Mutating a nanobody against a bacterial DeoR-family transcriptional regulator

Target sequence: MAAKDRIQAIKQMVANDKKVTVSNLSGIFQVTEETIRRDLEKLEDEGFLTRTYGGAVLNTAMLTENIHFL

Starting nanobody (VHH): QVQLVESGGGSVQAGGSLRLSCAASGRTSSIDVMAWFRQAPGKERENVAVIFLRNGRTYYAESVKGRFTISRDNAKNTVYLQMNSLKPEDTAVYYCAAIIFLTGGPDKGGTETYWGQGTQVTVSS

Here is the predicted structure of the unmutated complex.
Amino acid sequence: MAAKDRIQAIKQMVANDKKVTVSNLSGIFQVTEETIRRDLEKLEDEGFLTRTYGGAVLNTAMLTENIHFL
Amino acid sequence: QVQLVESGGGSVQAGGSLRLSCAASGRTSSIDVMAWFRQAPGKERENVAVIFLRNGRTYYAESVKGRFTISRDNAKNTVYLQMNSLKPEDTAVYYCAAIIFLTGGPDKGGTETYWGQGTQVTVSS
């Protein structure tokens, strides 16, 4: 999966689940944890999430359950 | 231990459809995510579709959105990939994966991933 597609999927997962871990995302997408950390850094820079020691949490409550418009 | 068996691969002309199946056995209640990956000759393996078994949420690679659908049976032991409007670039070995999120042990996250043997999909123009 191209990096852009992976980052969009992560964005949707965080919006839905409020929290993600680096290890779970690494397993789901079969990429290194370093790659996942870079993805999360990009999303943090956009203001979408806040990185934690082992993952990330949503910065704001995104209550729209039907994000399939994306 | 989880065992996965894929089926449903084959040859089809461009524009055609195929349905892949992945039957899971063993400790299937522990599986958090089922996914389809594919690998074309000379290319890296890529994620195609993901389904979270707890809530049924799905995610797709951009190249397959609108054409492929991942789904599951009621028992959650079999996952399907419905592939419509197939293109020659979809030619690959398709692998089913089962992913278990690990929460055990102090300071331990991680995953266990189990793979099927793969099933060939060939799309001719």

The site is mostly helical, spanning target residues Asp5 to Asp17 and Ser23 to Phe29, with Met1, Gln30 and neighbouring strand and loop residues around it. The starting nanobody covers target Ile28 with Val33, Val50, Phe52 and Phe101, and uses CDR2, CDR3 and its framework to reach the surrounding surface. Numbering runs sequentially along each chain and follows no antibody scheme.

All structures and binding outcomes here are computed predictions, not measurements. Mutations are always in the nanobody, and each mutant is compared with the baseline, the best design up to that point.

Tyr59→Leu, in CDR2, is predicted to bind more weakly than the starting design. The tyrosine lies against target Ala9, Gln12 and Met13 and hydrogen-bonds to Asn16, whereas the mutant has no reliable pose. Leucine is hydrophobic too, but probably cannot cover this stretch of helix as a broad ring does.

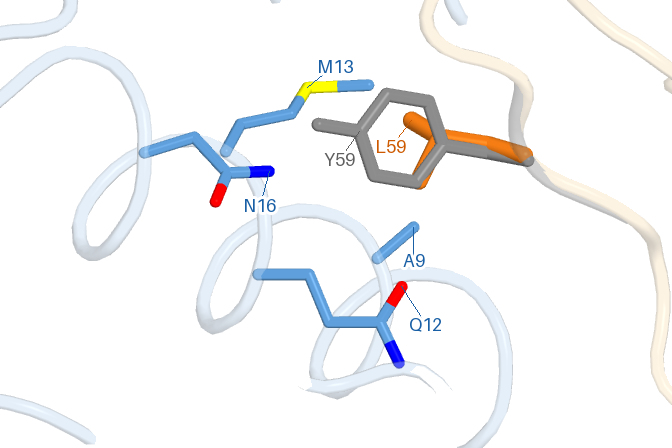
Tyr59→Leu laid onto the baseline pose, with the old side chain gray, the new one orange, and target Ala9, Gln12, Met13 and Asn16 blue. Dashes in these pictures mark polar contacts in a single prediction; the text follows the consensus of the predictions, so the two can differ.

With Ile99→Tyr, in CDR3, predicted affinity decreases. Ile99 rests on target Gly27, and the mutant cannot be placed with confidence. Glycine lets a partner come close to the helix backbone, which may leave too little room for tyrosine.

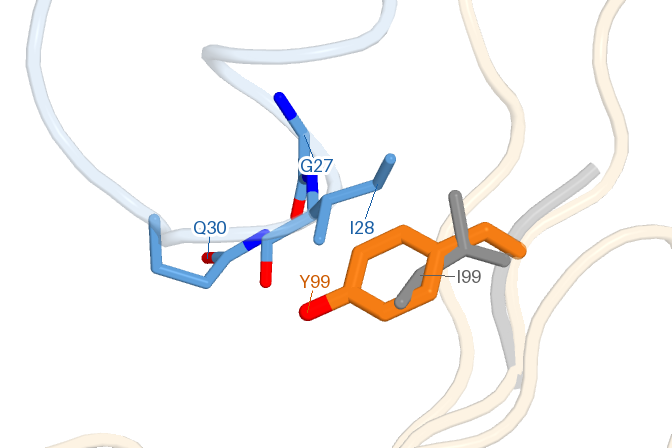
Ile99→Tyr laid onto the baseline pose, beside target Gly27, Ile28 and Gln30.

Gly105→Pro, also in CDR3, is predicted to stabilize the complex and becomes the baseline. Neither residue makes steady contact with the target, but nanobody Asp107 now meets target Tyr53. Proline restricts the backbone, so it may hold the loop in a shape that brings Asp107 forward.

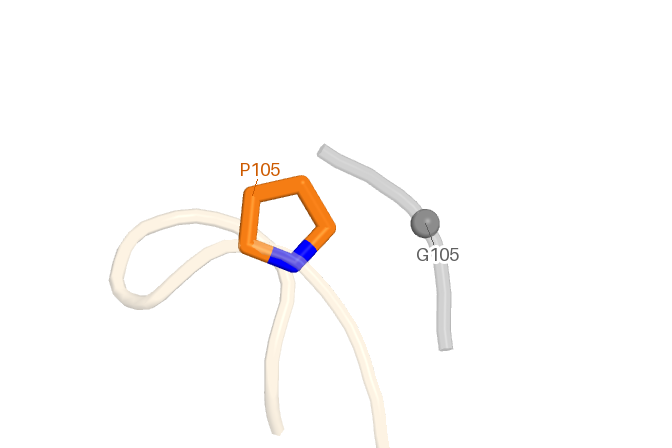
Gly105→Pro with the earlier nanobody laid onto the new pose, and no target residue close enough to draw.

Thr113→Ile, in CDR3, is expected to reduce affinity sharply. The threonine hydrogen-bonds to target Gln30, and the mutant finds no dependable pose. Isoleucine keeps the branched shape but lacks the hydroxyl, a likely handicap opposite a polar amide.

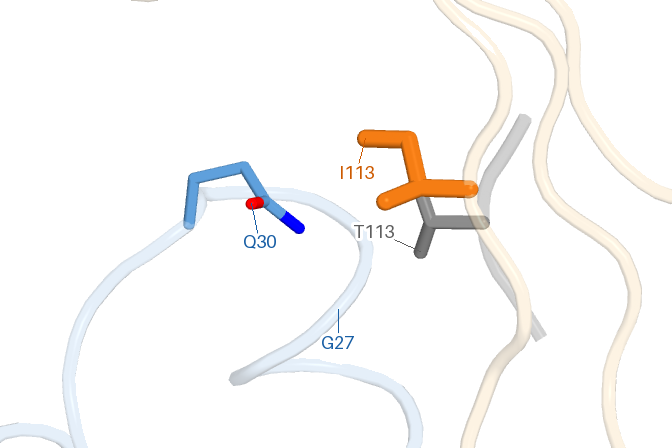
Thr113→Ile beside target Gly27 and Gln30.

The modelled interface improves greatly with Val50→Ile, in CDR2, which joins Pro105 in the baseline. Valine touches only target Ile28, while isoleucine reaches Phe29 as well. One extra carbon appears to fill spare room in this hydrophobic patch while preserving the branching near the backbone.

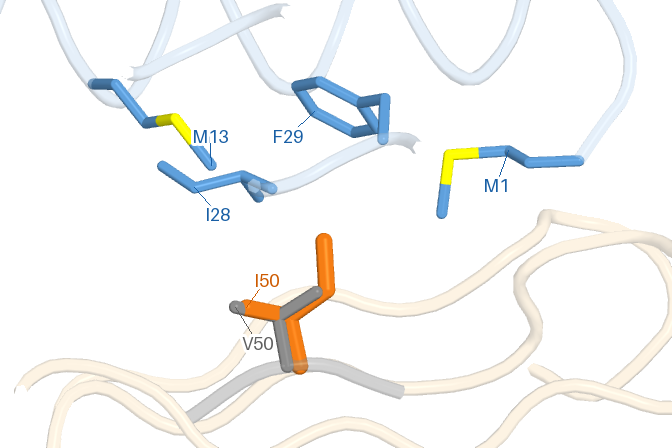
Val50→Ile among target Met1, Met13, Ile28 and Phe29.

Thr111→Ser, in CDR3, is predicted to bind much more weakly. Threonine sits against target Gly27, but serine only grazes Gly27 and Ser23. Since the hydroxyl is retained, the missing methyl group probably supplies the close fit.

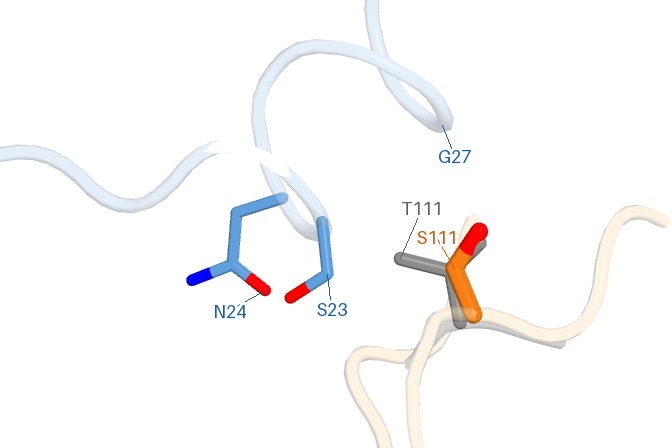
Thr111→Ser beside target Ser23, Asn24 and Gly27.

Predicted affinity decreases with Arg57→Leu, in CDR2. Arginine lies along target Asn16 and forms a salt bridge with Asp17, and leucine keeps only the Asn16 contact. A short, wholly nonpolar side chain may be a poor match for these two polar residues.

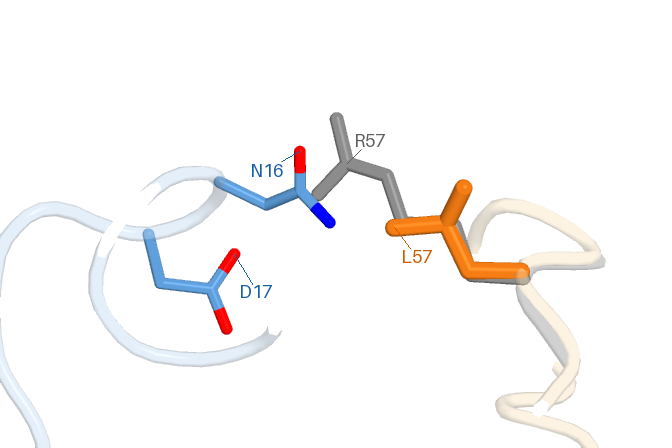
Arg57→Leu beside target Asn16 and Asp17.

Val33→Phe, in CDR1, is predicted to destabilize the complex severely. Valine is one of the residues enclosing target Ile28, and with phenylalanine the binding mode becomes uncertain. The ring likely overfills an already crowded spot.

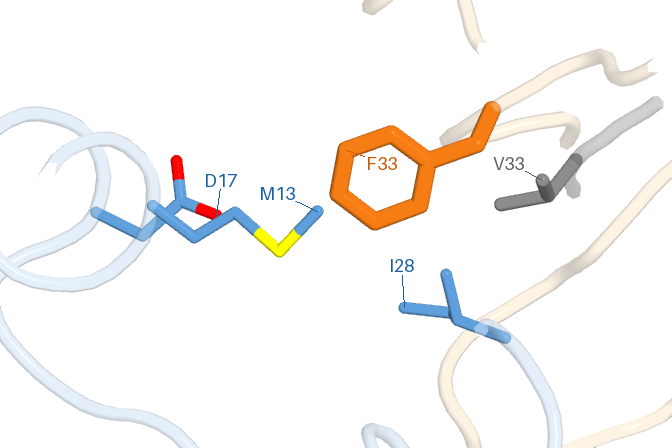
Val33→Phe near target Met13, Asp17 and Ile28.

With Ile50→His + Asp107→Phe, in CDR2 and CDR3, the modelled interface deteriorates badly. In the baseline, Ile50 contacts target Ile28 and Phe29, and Asp107 both touches and hydrogen-bonds to target Tyr53. The mutant has no trustworthy pose. Histidine brings polarity to a hydrophobic patch and phenylalanine cannot form that hydrogen bond, so either or both could be responsible.

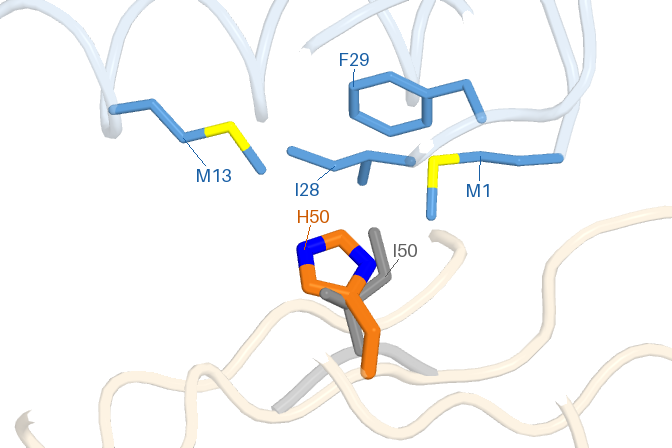
Ile50→His laid onto the baseline pose, among target Met1, Met13, Ile28 and Phe29.

Thr111→Tyr is expected to reduce affinity substantially. The threonine's fit against target Gly27 gives way to an uncertain placement of the nanobody. Taken with the serine mutant, this suggests a narrow size preference, with serine too small and tyrosine too large.

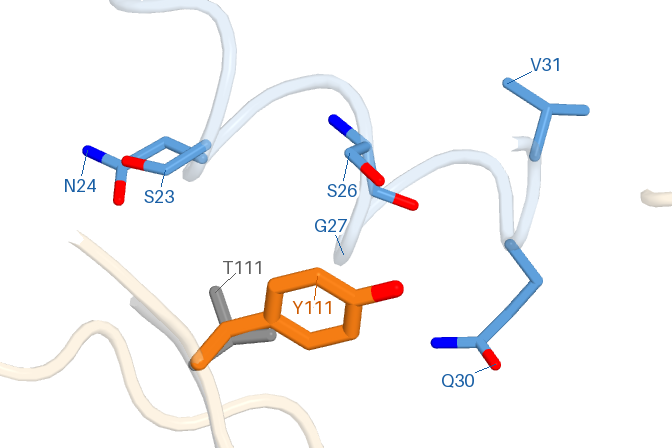
Thr111→Tyr laid onto the baseline pose, near target Ser23, Asn24, Gly27 and Gln30.

Lys108→Phe + Gly109→Asp, both in CDR3, is predicted to bind far more weakly. Neither original residue holds a steady target contact, nor does the phenylalanine. The aspartate brushes target Ser23, and nanobody Ile99 gains a contact with target Ile28. These contacts do not explain the loss, though replacing a flexible glycine or changing the loop's charge could play a part.

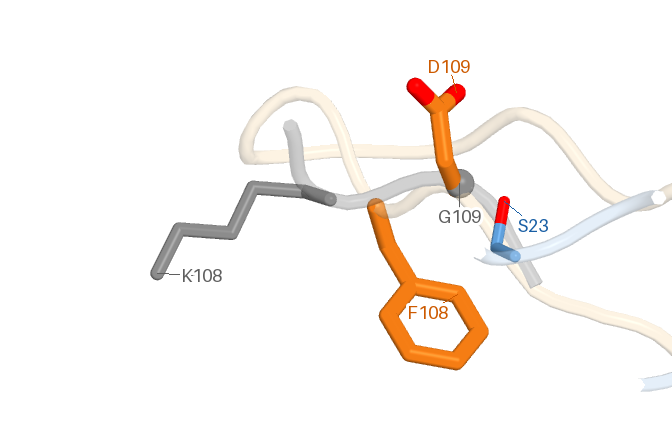
Lys108→Phe + Gly109→Asp near target Ser23.

Predicted affinity decreases steeply with Tyr59→Thr. No convincing pose replaces the one in which tyrosine spans target Ala9, Gln12 and Met13 and bonds to Asn16. Threonine offers a hydroxyl, but presumably on too short a side chain to cover that surface.

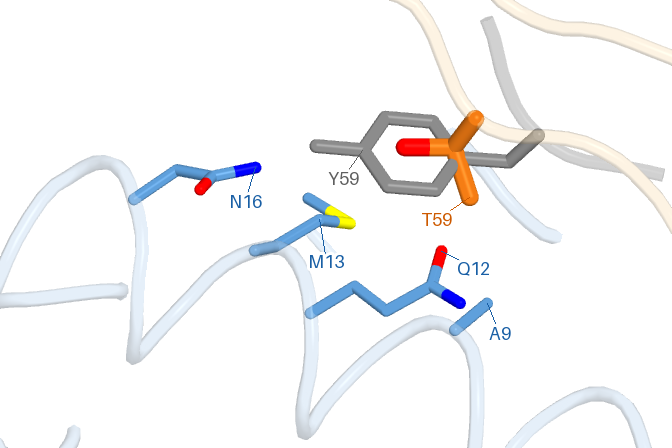
Tyr59→Thr facing target Ala9, Gln12, Met13 and Asn16.

Tyr59→Leu, now on the baseline carrying Ile50 and Pro105, is predicted to destabilize the complex greatly. Once more the pose is unreliable without the ring against target Ala9, Gln12 and Met13. The gains made elsewhere do not seem to make this tyrosine dispensable.

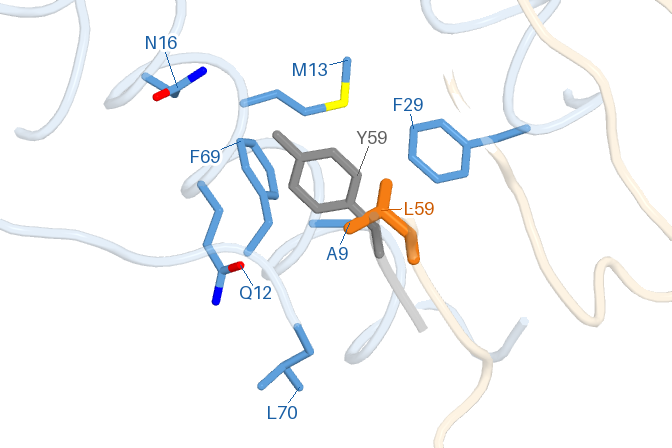
Tyr59→Leu with target Ala9, Gln12, Met13, Asn16, Phe29, Phe69 and Leu70.

Arg57→Tyr leaves predicted affinity about the same, and the baseline keeps arginine. Like leucine, tyrosine retains the contact with target Asn16 and gives up the salt bridge to Asp17, so loss of the bridge cannot alone explain the leucine result. Tyrosine's greater reach and polar tip may compensate where leucine cannot.

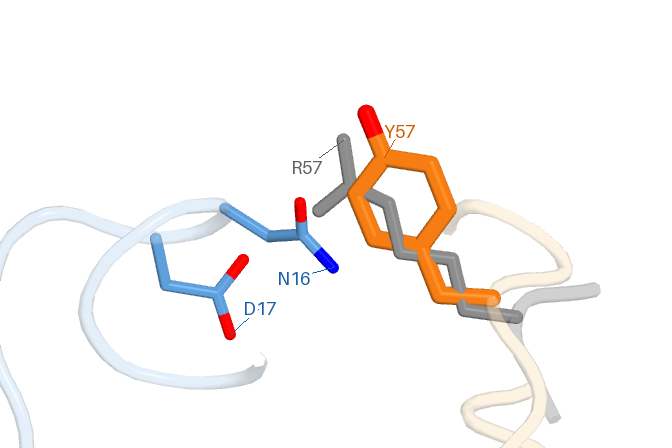
Arg57→Tyr beside target Asn16 and Asp17.

The modelled interface deteriorates markedly with Thr113→Ser. Both residues hydrogen-bond to target Gln30, so the contacts leave the result unexplained. Given that isoleucine also fares poorly, the position may need both the hydroxyl and the branching that steadies it.

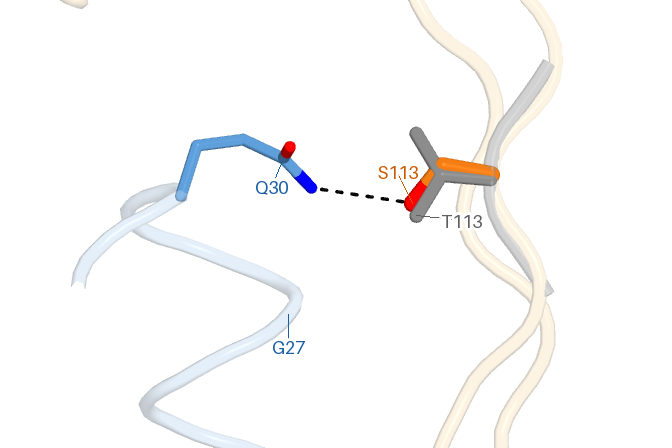
Thr113→Ser beside target Gly27 and Gln30.

Tyr59→Asn + Phe101→Leu, in CDR2 and CDR3, is expected to reduce affinity greatly. Two rings are removed, one lying on target Ala9, Gln12 and Met13 and the other on Asn24 and Ile28, and no pose is well supported. The other position 59 mutants suggest that losing the tyrosine could suffice, so the effect of Leu101 remains unknown.

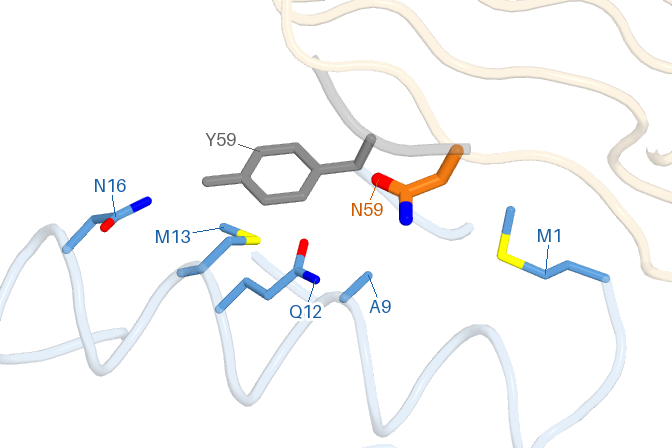
Tyr59→Asn near target Met1, Ala9, Gln12, Met13 and Asn16.

Asn55→Asp + Pro106→Tyr, in CDR2 and CDR3, is predicted to bind more tightly, and both mutations are kept. Neither original residue has a steady target contact. Asp55 only skims target Asn16, while Tyr106 settles against target Tyr53. Nanobody Asp107 gains a salt bridge to target Lys19 and a contact with Thr21, although nanobody Tyr59 loses its hydrogen bond to Asn16. The aromatic pairing and new charge pair plausibly account for the gain, but neither mutation is tested alone.

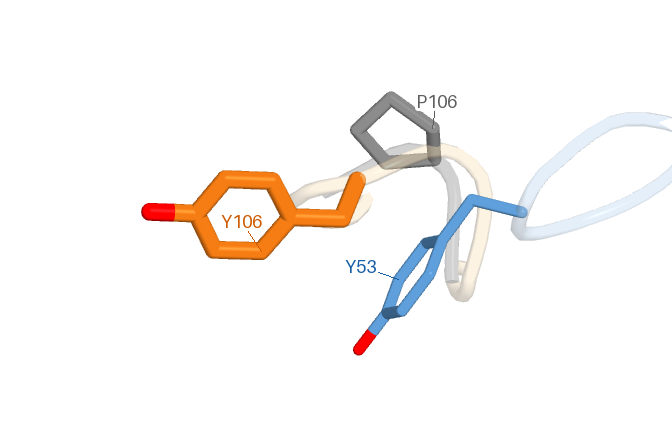
Pro106→Tyr beside target Tyr53.

That mutant is the best design overall. It carries Val50→Ile + Asn55→Asp + Gly105→Pro + Pro106→Tyr, has a confidently modelled interface, and is predicted to bind much more tightly than the starting nanobody.

Final sequence: QVQLVESGGGSVQAGGSLRLSCAASGRTSSIDVMAWFRQAPGKERENVAIIFLRDGRTYYAESVKGRFTISRDNAKNTVYLQMNSLKPEDTAVYYCAAIIFLTGPYDKGGTETYWGQGTQVTVSS

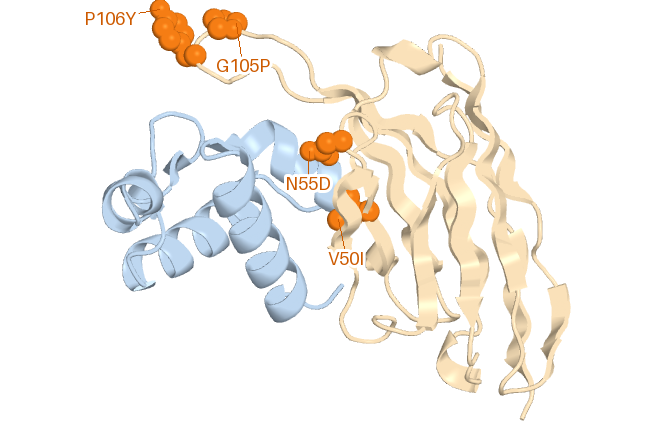
The final complex, with the target pale blue, the nanobody pale orange and the side chains that differ from the start as orange spheres.

The predictions favor a closely fitted hydrophobic centre over target Ile28 and Phe29. On the nanobody this means a small valine at 33 and isoleucine at 50, alongside Phe37, Phe52 and Phe101. They also favor tyrosine at 59 over target Ala9, Gln12 and Met13, probably for its ring, since the final design does without its hydrogen bond. Opposite target Gly27 they prefer the compact, branched Ile99 and Thr111, and opposite Gln30 they prefer Thr113. Position 57, facing target Asn16, accepts arginine or tyrosine, both long with polar ends.

At the edge of the site, the models favor proline at nanobody position 105 and a CDR3 that reaches further across the target. In the final design Tyr106 and Lys108 lie against target Tyr53, and Asp107 pairs with target Lys19, though these contacts are not tested individually. The predictions argue against aromatic bulk at 33, 99 or 111, smaller side chains at 59, leucine at 57, isoleucine at 113, and trimming either Thr111 or Thr113 to serine.